# Minibinder variants against a Penicillium transposable element protein

Target, a Penicillium transposable element protein or possibly one domain of it: MAWWNSSTPGWVENLVPTYTQEIYKFRLELEGEIQILVRHPGHQHIVSQRLTMTARSLRKIKTLASDISVYFPDHPFVTRKRLGFFQTTFPRLCDFIERTLIELSRTLIHDPKSEISIAWQLQDILDSV

Starting minibinder, 78 residues: SDDPNDSPEVKERKRRLRPKLFRIAKASFRYNDLLYALYKADSSEERDRVLRELDELFDKYEEDFDNPFTDDELDLLL

Here is the predicted structure of the unmutated complex.
């Protein structure tokens, strides 16, 4: 049931709800950006600004995930993978997704014909998150 | 970090890496969702179900979780 002890600090107890909330917000923002590109073409500057902000939110997400991995009890069948993954692989994935979103936001400004291609790429990211 | 003026060679390497990155991202976020589900589990039956899903996830992606990226791939991600 509980992976932490009863003396866990309050900020640790809020890590999982906060992480879940940030992932939900990220998914919702990305979905909204896709919707604008598909249904309301011609708003590239607005979508580019929103996408940049959405990309930046991954910094908080990766920090929260790293903190959660420190404070959850290890599962015996998962333990040997967990530390290296959350200390190295997951932060790098977040950085890559952030950079990808930033590059797409720039492409959107510089190539007005890119809206549909970018919407598909954003959908691929949304499906993976 | 790389800029938008990457050489054609670098662009192609990034393009080939993208499916692997998205596969690993999907597994990573699924793992995090399952940790949350385990935290929220309120019965032994639900806890055991979540643990089985975690076991299945790691069986499916075992090599991807252990050291999924080569040194060259990590350099591309920076």
């Amino acid at each position: 049931m509980a992976w932490w002890n009863s003396s866990t600090p309050g900020w640790v107890e809020n890590l999982v709800p906060t992480y879940t909330q940030e992932i939900y917000k990220f998914r919702l923002e990305l979905e909204g950006e896709i919707q604008i590109l598909v249904r309301h073409p011609g708003h590239q500057h607005i979508v580019s600004q929103r996408l940049t902000m959405t990309a930046r939110s991954l910094r908080k997400i990766k920090t929260l995930a790293s903190d959660i991995s420190v404070y959850f009890p290890d599962h015996p069948f998962v333990t040997r993978k967990r530390l290296g993954f959350f200390q190295t692989t997951f932060p790098r994935l977040c950085d890559f997704i952030e950079r990808t979103l930033i590059e797409l936001s720039r492409t959107l400004i510089h190539d007005p014909k890119s809206e549909i291609s970018i919407a598909w790429q954003l959908q691929d990211i949304l499906d993976s998150v | 970090s790389d800029d938008p003026n990457d050489s054609p060679e670098v662009k192609e390497r990034k393009r080939r890496l993208r499916p692997k990155l998205f596969r690993i991202a999907k597994a990573s976020f699924r793992y995090n969702d399952l940790l949350y589900a385990l935290y929220k589990a309120d019965s032994s039956e639900e806890r055991d179900r979540v643990l089985r899903e975690l076991d299945e996830l790691f069986d499916k992606y075992e090599e991807d979780f252990d050291n999924p990226f080569t040194d060259d791939e990590l350099d591309l991600l920076l």

The target site is mostly helical. It combines nonpolar residues, including Val16, Ile23, Phe77, Phe85, Leu93 and Phe96, with charged ones such as Arg27, Arg82, Arg92, Arg99 and Asp124.

All structures and binding effects here are computed, and only experiments could confirm them. Mutations are always in the binder, and the residues they contact are the target's.

## Trial 1: alanine 25 to histidine, asparagine 32 to leucine

The starting design has no reliable modelled pose, so the contacts of Ala25 and Asn32 are unknown. Predicted affinity is about the same after the mutations. The variant's placement is also uncertain, and the starting design stays.

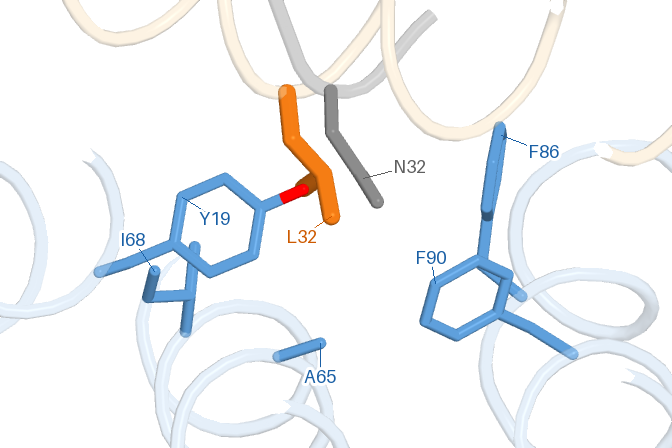
Asparagine 32 to leucine, with the old side chain gray, the new one orange, and target residues including Tyr19, Phe86 and Phe90 blue. The close-ups each come from a single predicted structure, whose polar contacts are dashed; the description keeps to bonds found in a majority of the models.

## Trial 2: serine 28 to aspartate, tyrosine 39 to leucine

Neither Ser28 nor Tyr39 has dependable contacts in the starting design. Replacing them is expected to reduce affinity. The pair adds a charge and removes a ring, but without a trustworthy pose the cause remains open.

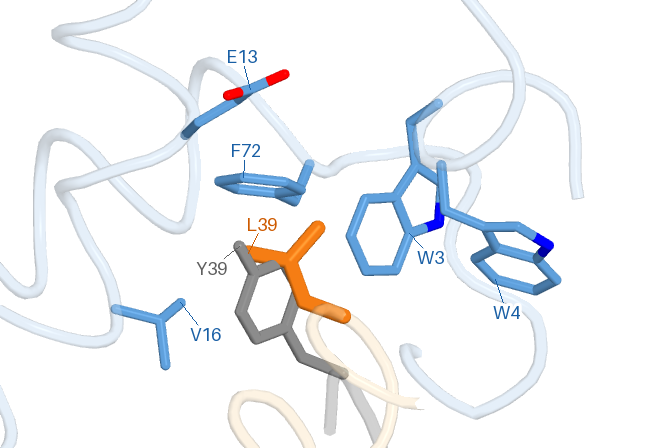
Tyrosine 39 to leucine, with target Trp3, Trp4, Val16 and Phe72.

## Trial 3: tyrosine 36 to phenylalanine, leucine 76 to phenylalanine

Tyr36 and Leu76 likewise have no known partners. Predicted affinity is essentially unchanged, and neither mutation is kept. Phe36 rests on target Val16, Pro17 and Thr20, while Phe76 makes no lasting contact.

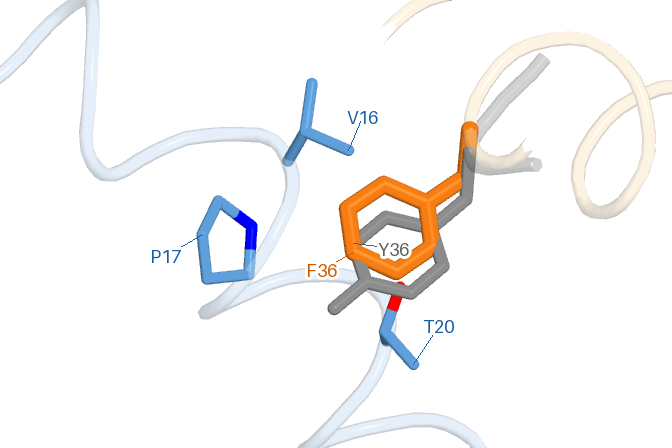
Tyrosine 36 to phenylalanine, with target Val16, Pro17 and Thr20.

## Trial 4: tyrosine 36 to serine

Tyr36, whose starting contacts are unresolved, now changes alone. By the model, this variant is more likely to bind, and it becomes the best design so far. Ser36 touches target Thr20. The small side chain may help the first helix settle in this particular sequence, though that contact hardly explains the gain.

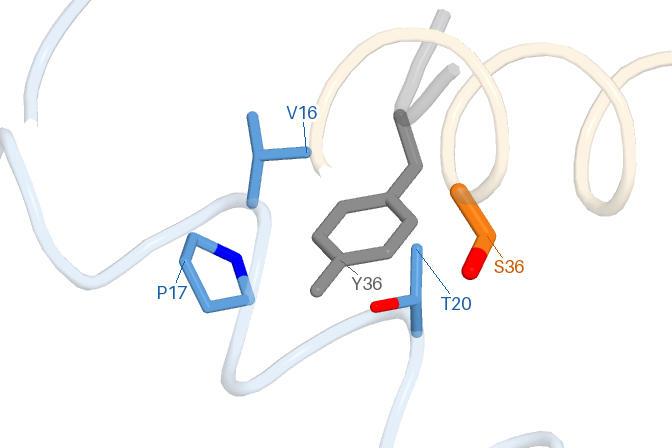
Tyrosine 36 to serine, with target Val16, Pro17 and Thr20.

## Trial 5: phenylalanine 29 to glutamine, glutamate 62 to threonine

Phe29, in the first helix, sits among target Ile23, Phe90, Leu93, Ile97 and Val129; Glu62 grazes Lys81. Predicted affinity holds roughly level, so both mutations are dropped. In a shifted pose, Gln29 hydrogen-bonds to the target's Asp127 backbone and Thr62 has no steady partner. New packing elsewhere may offset the lost ring.

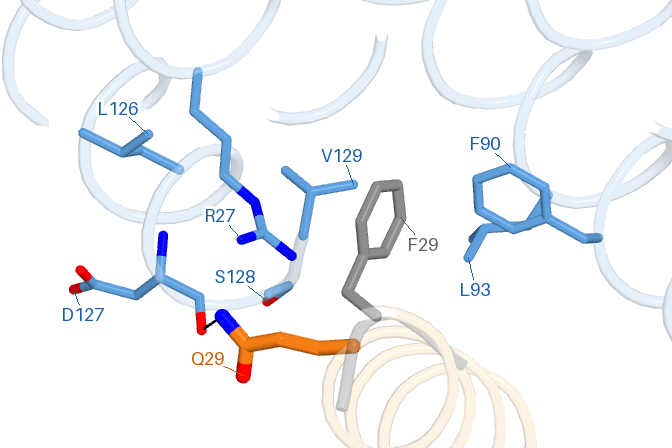
Phenylalanine 29 to glutamine, with target Phe90, Leu93, Asp127 and Val129.

## Trial 6: alanine 25 to methionine, phenylalanine 65 to tryptophan

Ala25 touches target Leu93. Phe65, in the second helix, lies against Phe85 and makes a backbone hydrogen bond to Thr89. The pair is expected to enhance affinity greatly and is carried forward.

Met25 reaches target Ile97, Ser128 and Val129, while Trp65 keeps the old contacts. Binder Asp75 also gains a salt bridge to target Arg99. Long, flexible methionine plausibly fills nonpolar space that alanine cannot, but neither mutation is tested alone.

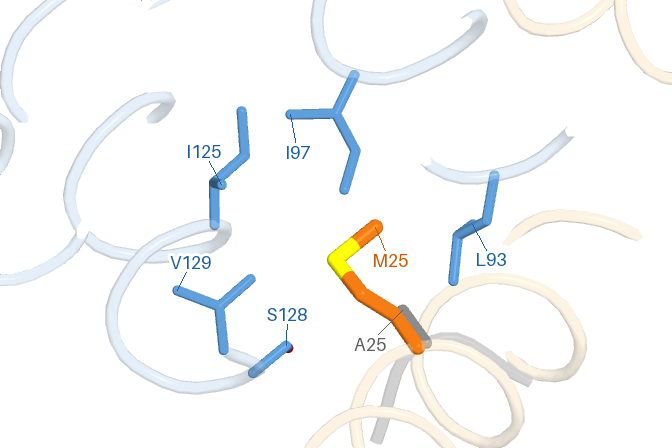
Alanine 25 to methionine, with target Leu93, Ile97, Ser128 and Val129.

## Trial 7: leucine 38 to glycine, aspartate 75 to alanine

Leu38 covers target Phe77, and Asp75, in the third helix, pairs with Arg99. Predicted affinity is lower than for the best design so far. Gly38 only brushes Phe77, and Ala75 loses the salt bridge. Either loss could matter, as could glycine's tendency to loosen helices.

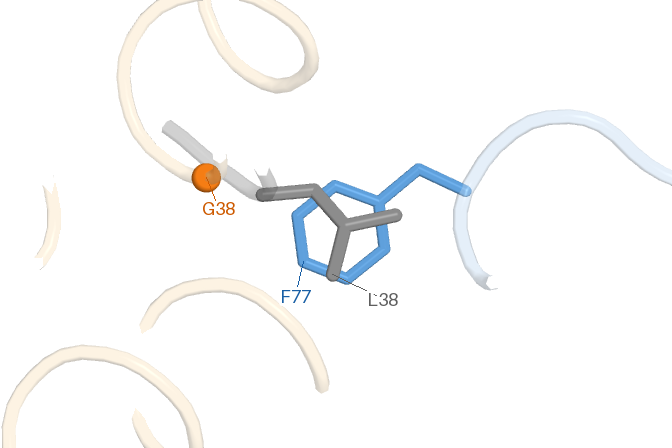
Leucine 38 to glycine, with target Phe77.

## Trial 8: isoleucine 24 to asparagine, lysine 26 to threonine, aspartate 55 to tryptophan, asparagine 67 to glutamate

Ile24 skims target Thr89 and Leu93, Lys26 touches Ser128, and Asp55 pairs with Arg82. The binder's loop residue Asn67 meets Thr88 and hydrogen-bonds to Thr89 and Arg92. The model makes this variant less likely to bind.

The pose moves: Asn24 meets target Phe85 and Leu93, Thr26 bonds backbone to backbone with Ser128, Trp55 lies on Phe77, and Glu67 disengages. Lost polar interactions and an amide against nonpolar surface may outweigh the new contacts.

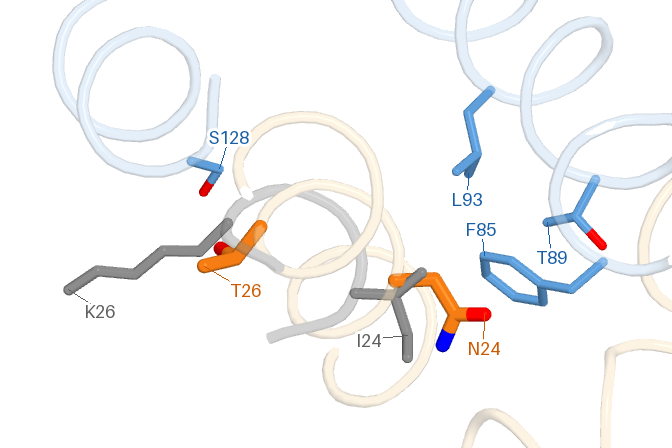
Isoleucine 24 to asparagine and lysine 26 to threonine, with target Phe85, Thr89, Leu93 and Ser128.

## Trial 9: lysine 26 to asparagine, proline 68 to glutamine

Lys26 rests on target Ser128, and Pro68 on Thr89. Predicted affinity is much lower with these mutations. Asn26 hydrogen-bonds to the backbone of target Asp127 and Ser128, and Gln68 to Thr89, but the binder shifts and its Tyr31 loses contacts with target Phe77 and Phe85. Added hydrogen bonds apparently cannot repay the disturbed fit.

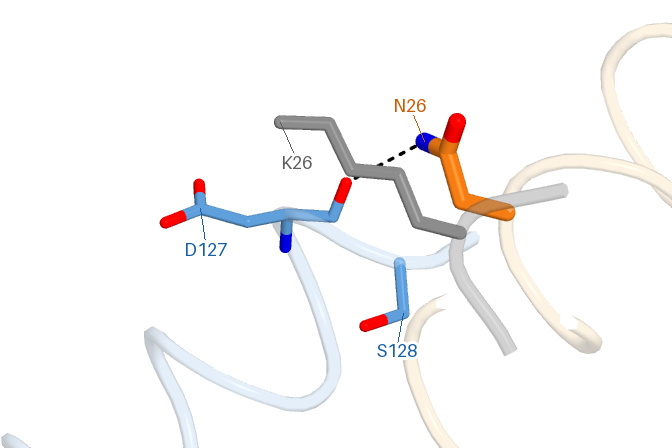
Lysine 26 to asparagine, with target Asp127 and Ser128.

## Trial 10: tyrosine 31 to valine, aspartate 55 to tyrosine, aspartate 75 to glutamate, leucine 77 to phenylalanine

Tyr31 nestles among target Phe77, Phe85 and Phe86 and hydrogen-bonds to the Phe77 backbone. Asp55 and Asp75 pair with Arg82 and Arg99 respectively, and binder Leu77 touches Phe96. This set is expected to reduce affinity sharply.

Val31 retains only Phe85, and Tyr55 trades its salt bridge for packing on Arg82 and a bond to the Pro76 backbone. Positions 75 and 77 keep their partners. Valine is probably too short for the aromatic cluster, although the other mutations may contribute.

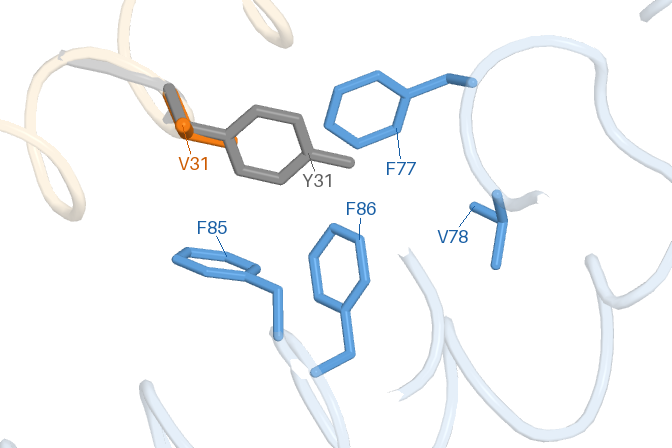
Tyrosine 31 to valine, with target Phe77, Phe85 and Phe86.

## Trial 11: aspartate 55 to glycine, aspartate 75 to glycine

These aspartates link the second and third helices to target Arg82 and Arg99. Binding becomes far less likely, by the model. Both salt bridges vanish and the pose changes, leaving Gly55 in faint contact with target Phe77. Lost charge pairing and floppier helices are both plausible causes.

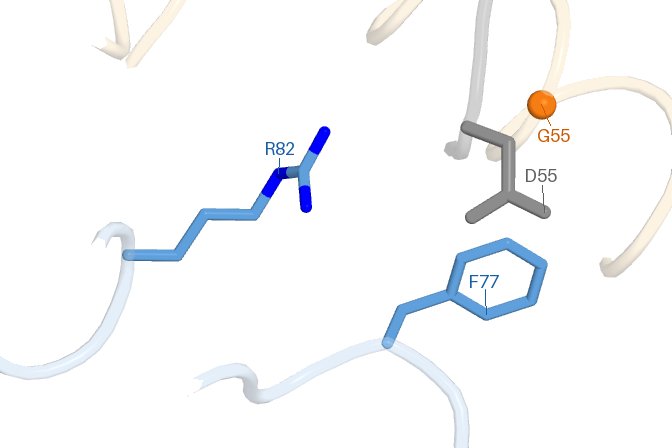
Aspartate 55 to glycine, with target Phe77 and Arg82.

## Trial 12: aspartate 75 to asparagine, leucine 77 to phenylalanine

Binder Asp75 and Leu77 face target Arg99 and Phe96. Predicted affinity falls steeply. Neutral Asn75 has no steady contact, and although the new ring still meets Phe96, binder Leu74 no longer does. The missing charge and added bulk may together unsettle the third helix.

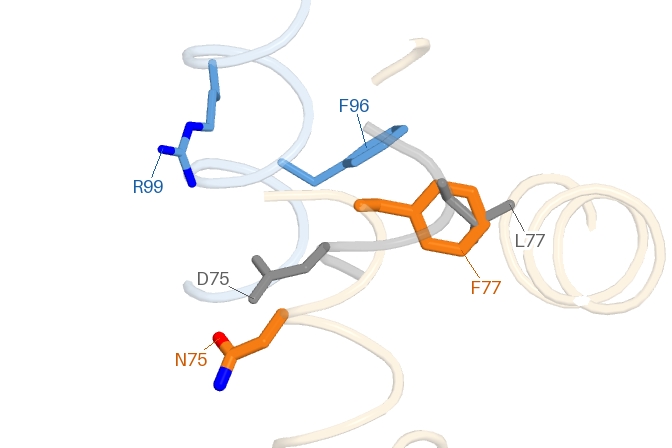
Leucine 77 to phenylalanine and aspartate 75 to asparagine, with target Phe96 and Arg99.

## Trial 13: leucine 74 to tyrosine

Leu74 lies against target Arg92 and Phe96. This single mutation is expected to reduce affinity. Tyr74 keeps only Arg92, and binder Asn67 and Phe69 lose their hydrogen bonds to that arginine. The larger, more polar ring seems to fit poorly and disturb the adjoining loop.

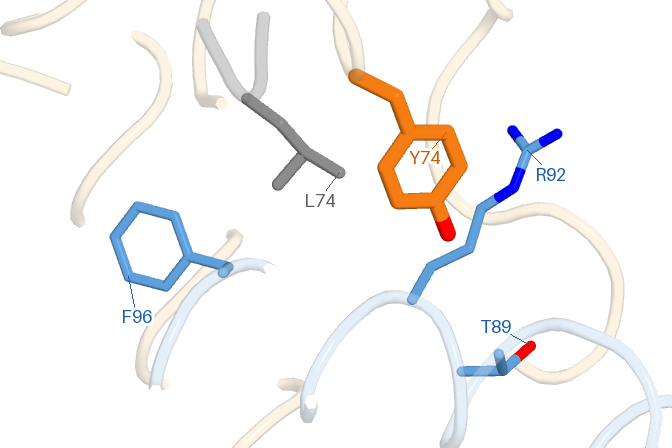
Leucine 74 to tyrosine, with target Thr89, Arg92 and Phe96.

## Trial 14: phenylalanine 22 to lysine, serine 36 to tyrosine, leucine 38 to tyrosine, phenylalanine 69 to isoleucine

Phe22 touches target Asp124, Ser36 meets Thr20, Leu38 covers Phe77, and the Phe69 backbone bonds to Arg92. Predicted affinity is higher, making this the best design so far.

Lys22 forms a salt bridge with Asp124, Tyr36 contacts Pro17 and Thr20, Tyr38 spans His75, Pro76 and Phe77, and Ile69 keeps the backbone bond. Matched charge and broader packing likely help, though their shares cannot be separated. Tyrosine's return at 36 suggests that serine's earlier advantage depends on context or is outweighed here.

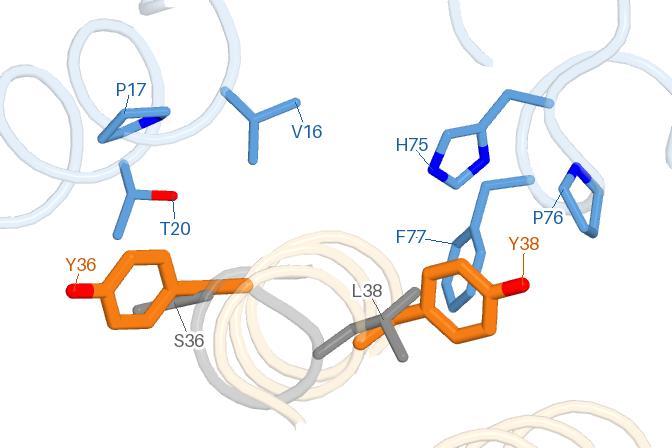
Leucine 38 to tyrosine and serine 36 to tyrosine, with target Pro17, Thr20, His75, Pro76 and Phe77.

## Trial 15: methionine 25 to alanine, asparagine 32 to phenylalanine, aspartate 33 to glutamate, aspartate 75 to glutamate

Met25 contacts target Leu93, Ile97 and Ser128, Asn32 hydrogen-bonds to Tyr19, and Asp33 and Asp75 pair with Arg27 and Arg99. The model finds this variant much less likely to bind.

Ala25 reaches only Leu93, Phe32 lies among target Tyr19, Ala65, Phe86 and Phe90 without the hydrogen bond, and Glu33 loses Arg27. Glu75 keeps its salt bridge, which suggests the cost lies mainly in the first helix.

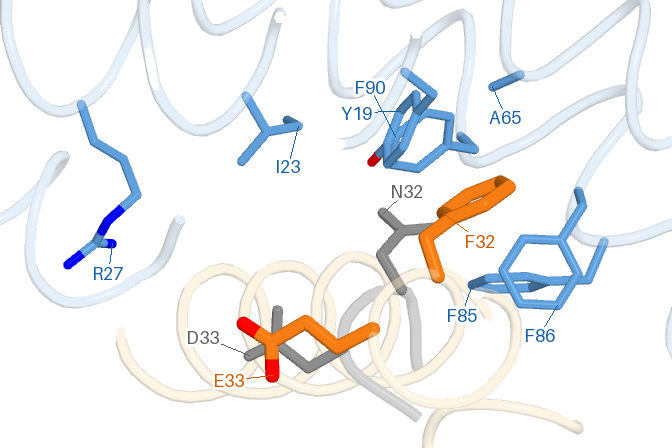
Asparagine 32 to phenylalanine and aspartate 33 to glutamate, with target Tyr19, Arg27, Phe86 and Phe90.

## Trial 16: tyrosine 31 to phenylalanine, leucine 34 to phenylalanine, phenylalanine 58 to tyrosine, lysine 60 to glutamate

Tyr31 bonds to the backbone of target Phe77, a residue Leu34 also touches. Phe58 rests on Arg80 and Leu83, while Lys60 has no regular partner. Predicted affinity is lower for this combination.

Phe31 keeps the aromatic packing but lacks the hydrogen bond, Phe34 stays on Phe77, Tyr58 moves to Lys81 and Arg82, and Glu60 remains unengaged. Losing the hydroxyl at 31 is one plausible cause.

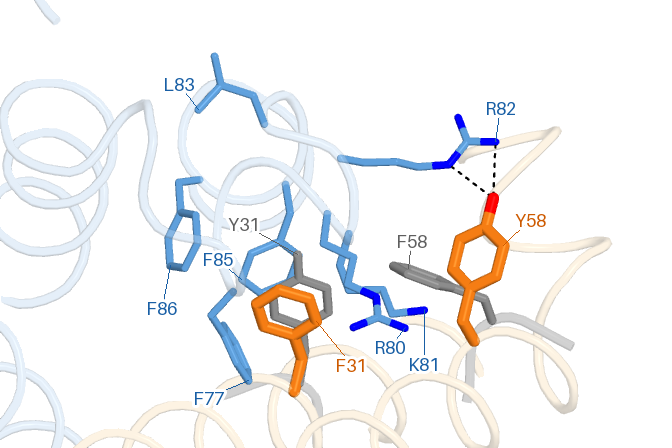
Tyrosine 31 to phenylalanine and phenylalanine 58 to tyrosine, with target Phe77, Arg80, Lys81, Arg82 and Leu83.

## The final design and what the target wants

The best design overall comes from trial 14: SDDPNDSPEVKERKRRLRPKLKRIMKASFRYNDLLYAYYKADSSEERDRVLRELDELFDKYEEDWDNPITDDELDLLL

Its predicted affinity is far higher than the start's, and its interface is modelled confidently. It differs by Lys22, Met25, Tyr38, Trp65 and Ile69.

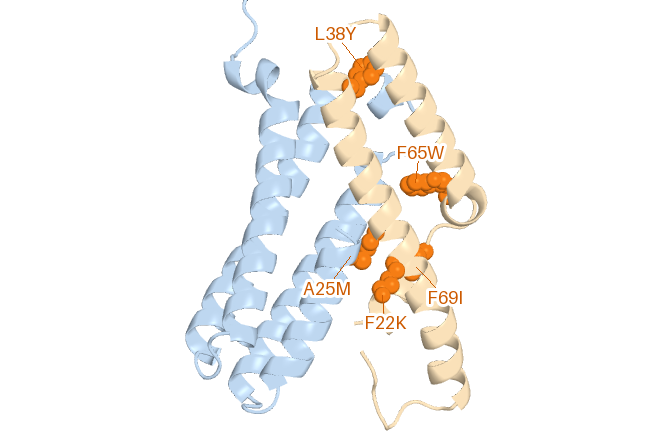
The final complex, with the target pale blue, the binder pale orange and side chains that differ from the start as orange spheres.

The predictions favor a first helix that covers the target's nonpolar surface: a long hydrophobic side chain at 25, tyrosine at 31 for both packing and a hydrogen bond, and a large residue at 38 over target Phe77. In the third helix, they favor leucines at 74 and 77 against target Phe96.

Around this core, the favored design pairs binder Lys22 with target Asp124, Asn32 with Tyr19, and aspartates 33, 55 and 75 with target arginines. Most of these preferences rest on grouped mutations. With that caution, the predictions argue against shrinking positions 25 or 31, putting glycine in the contacting helices, neutralizing aspartates 55 or 75, or placing aromatic rings at 74 or 77.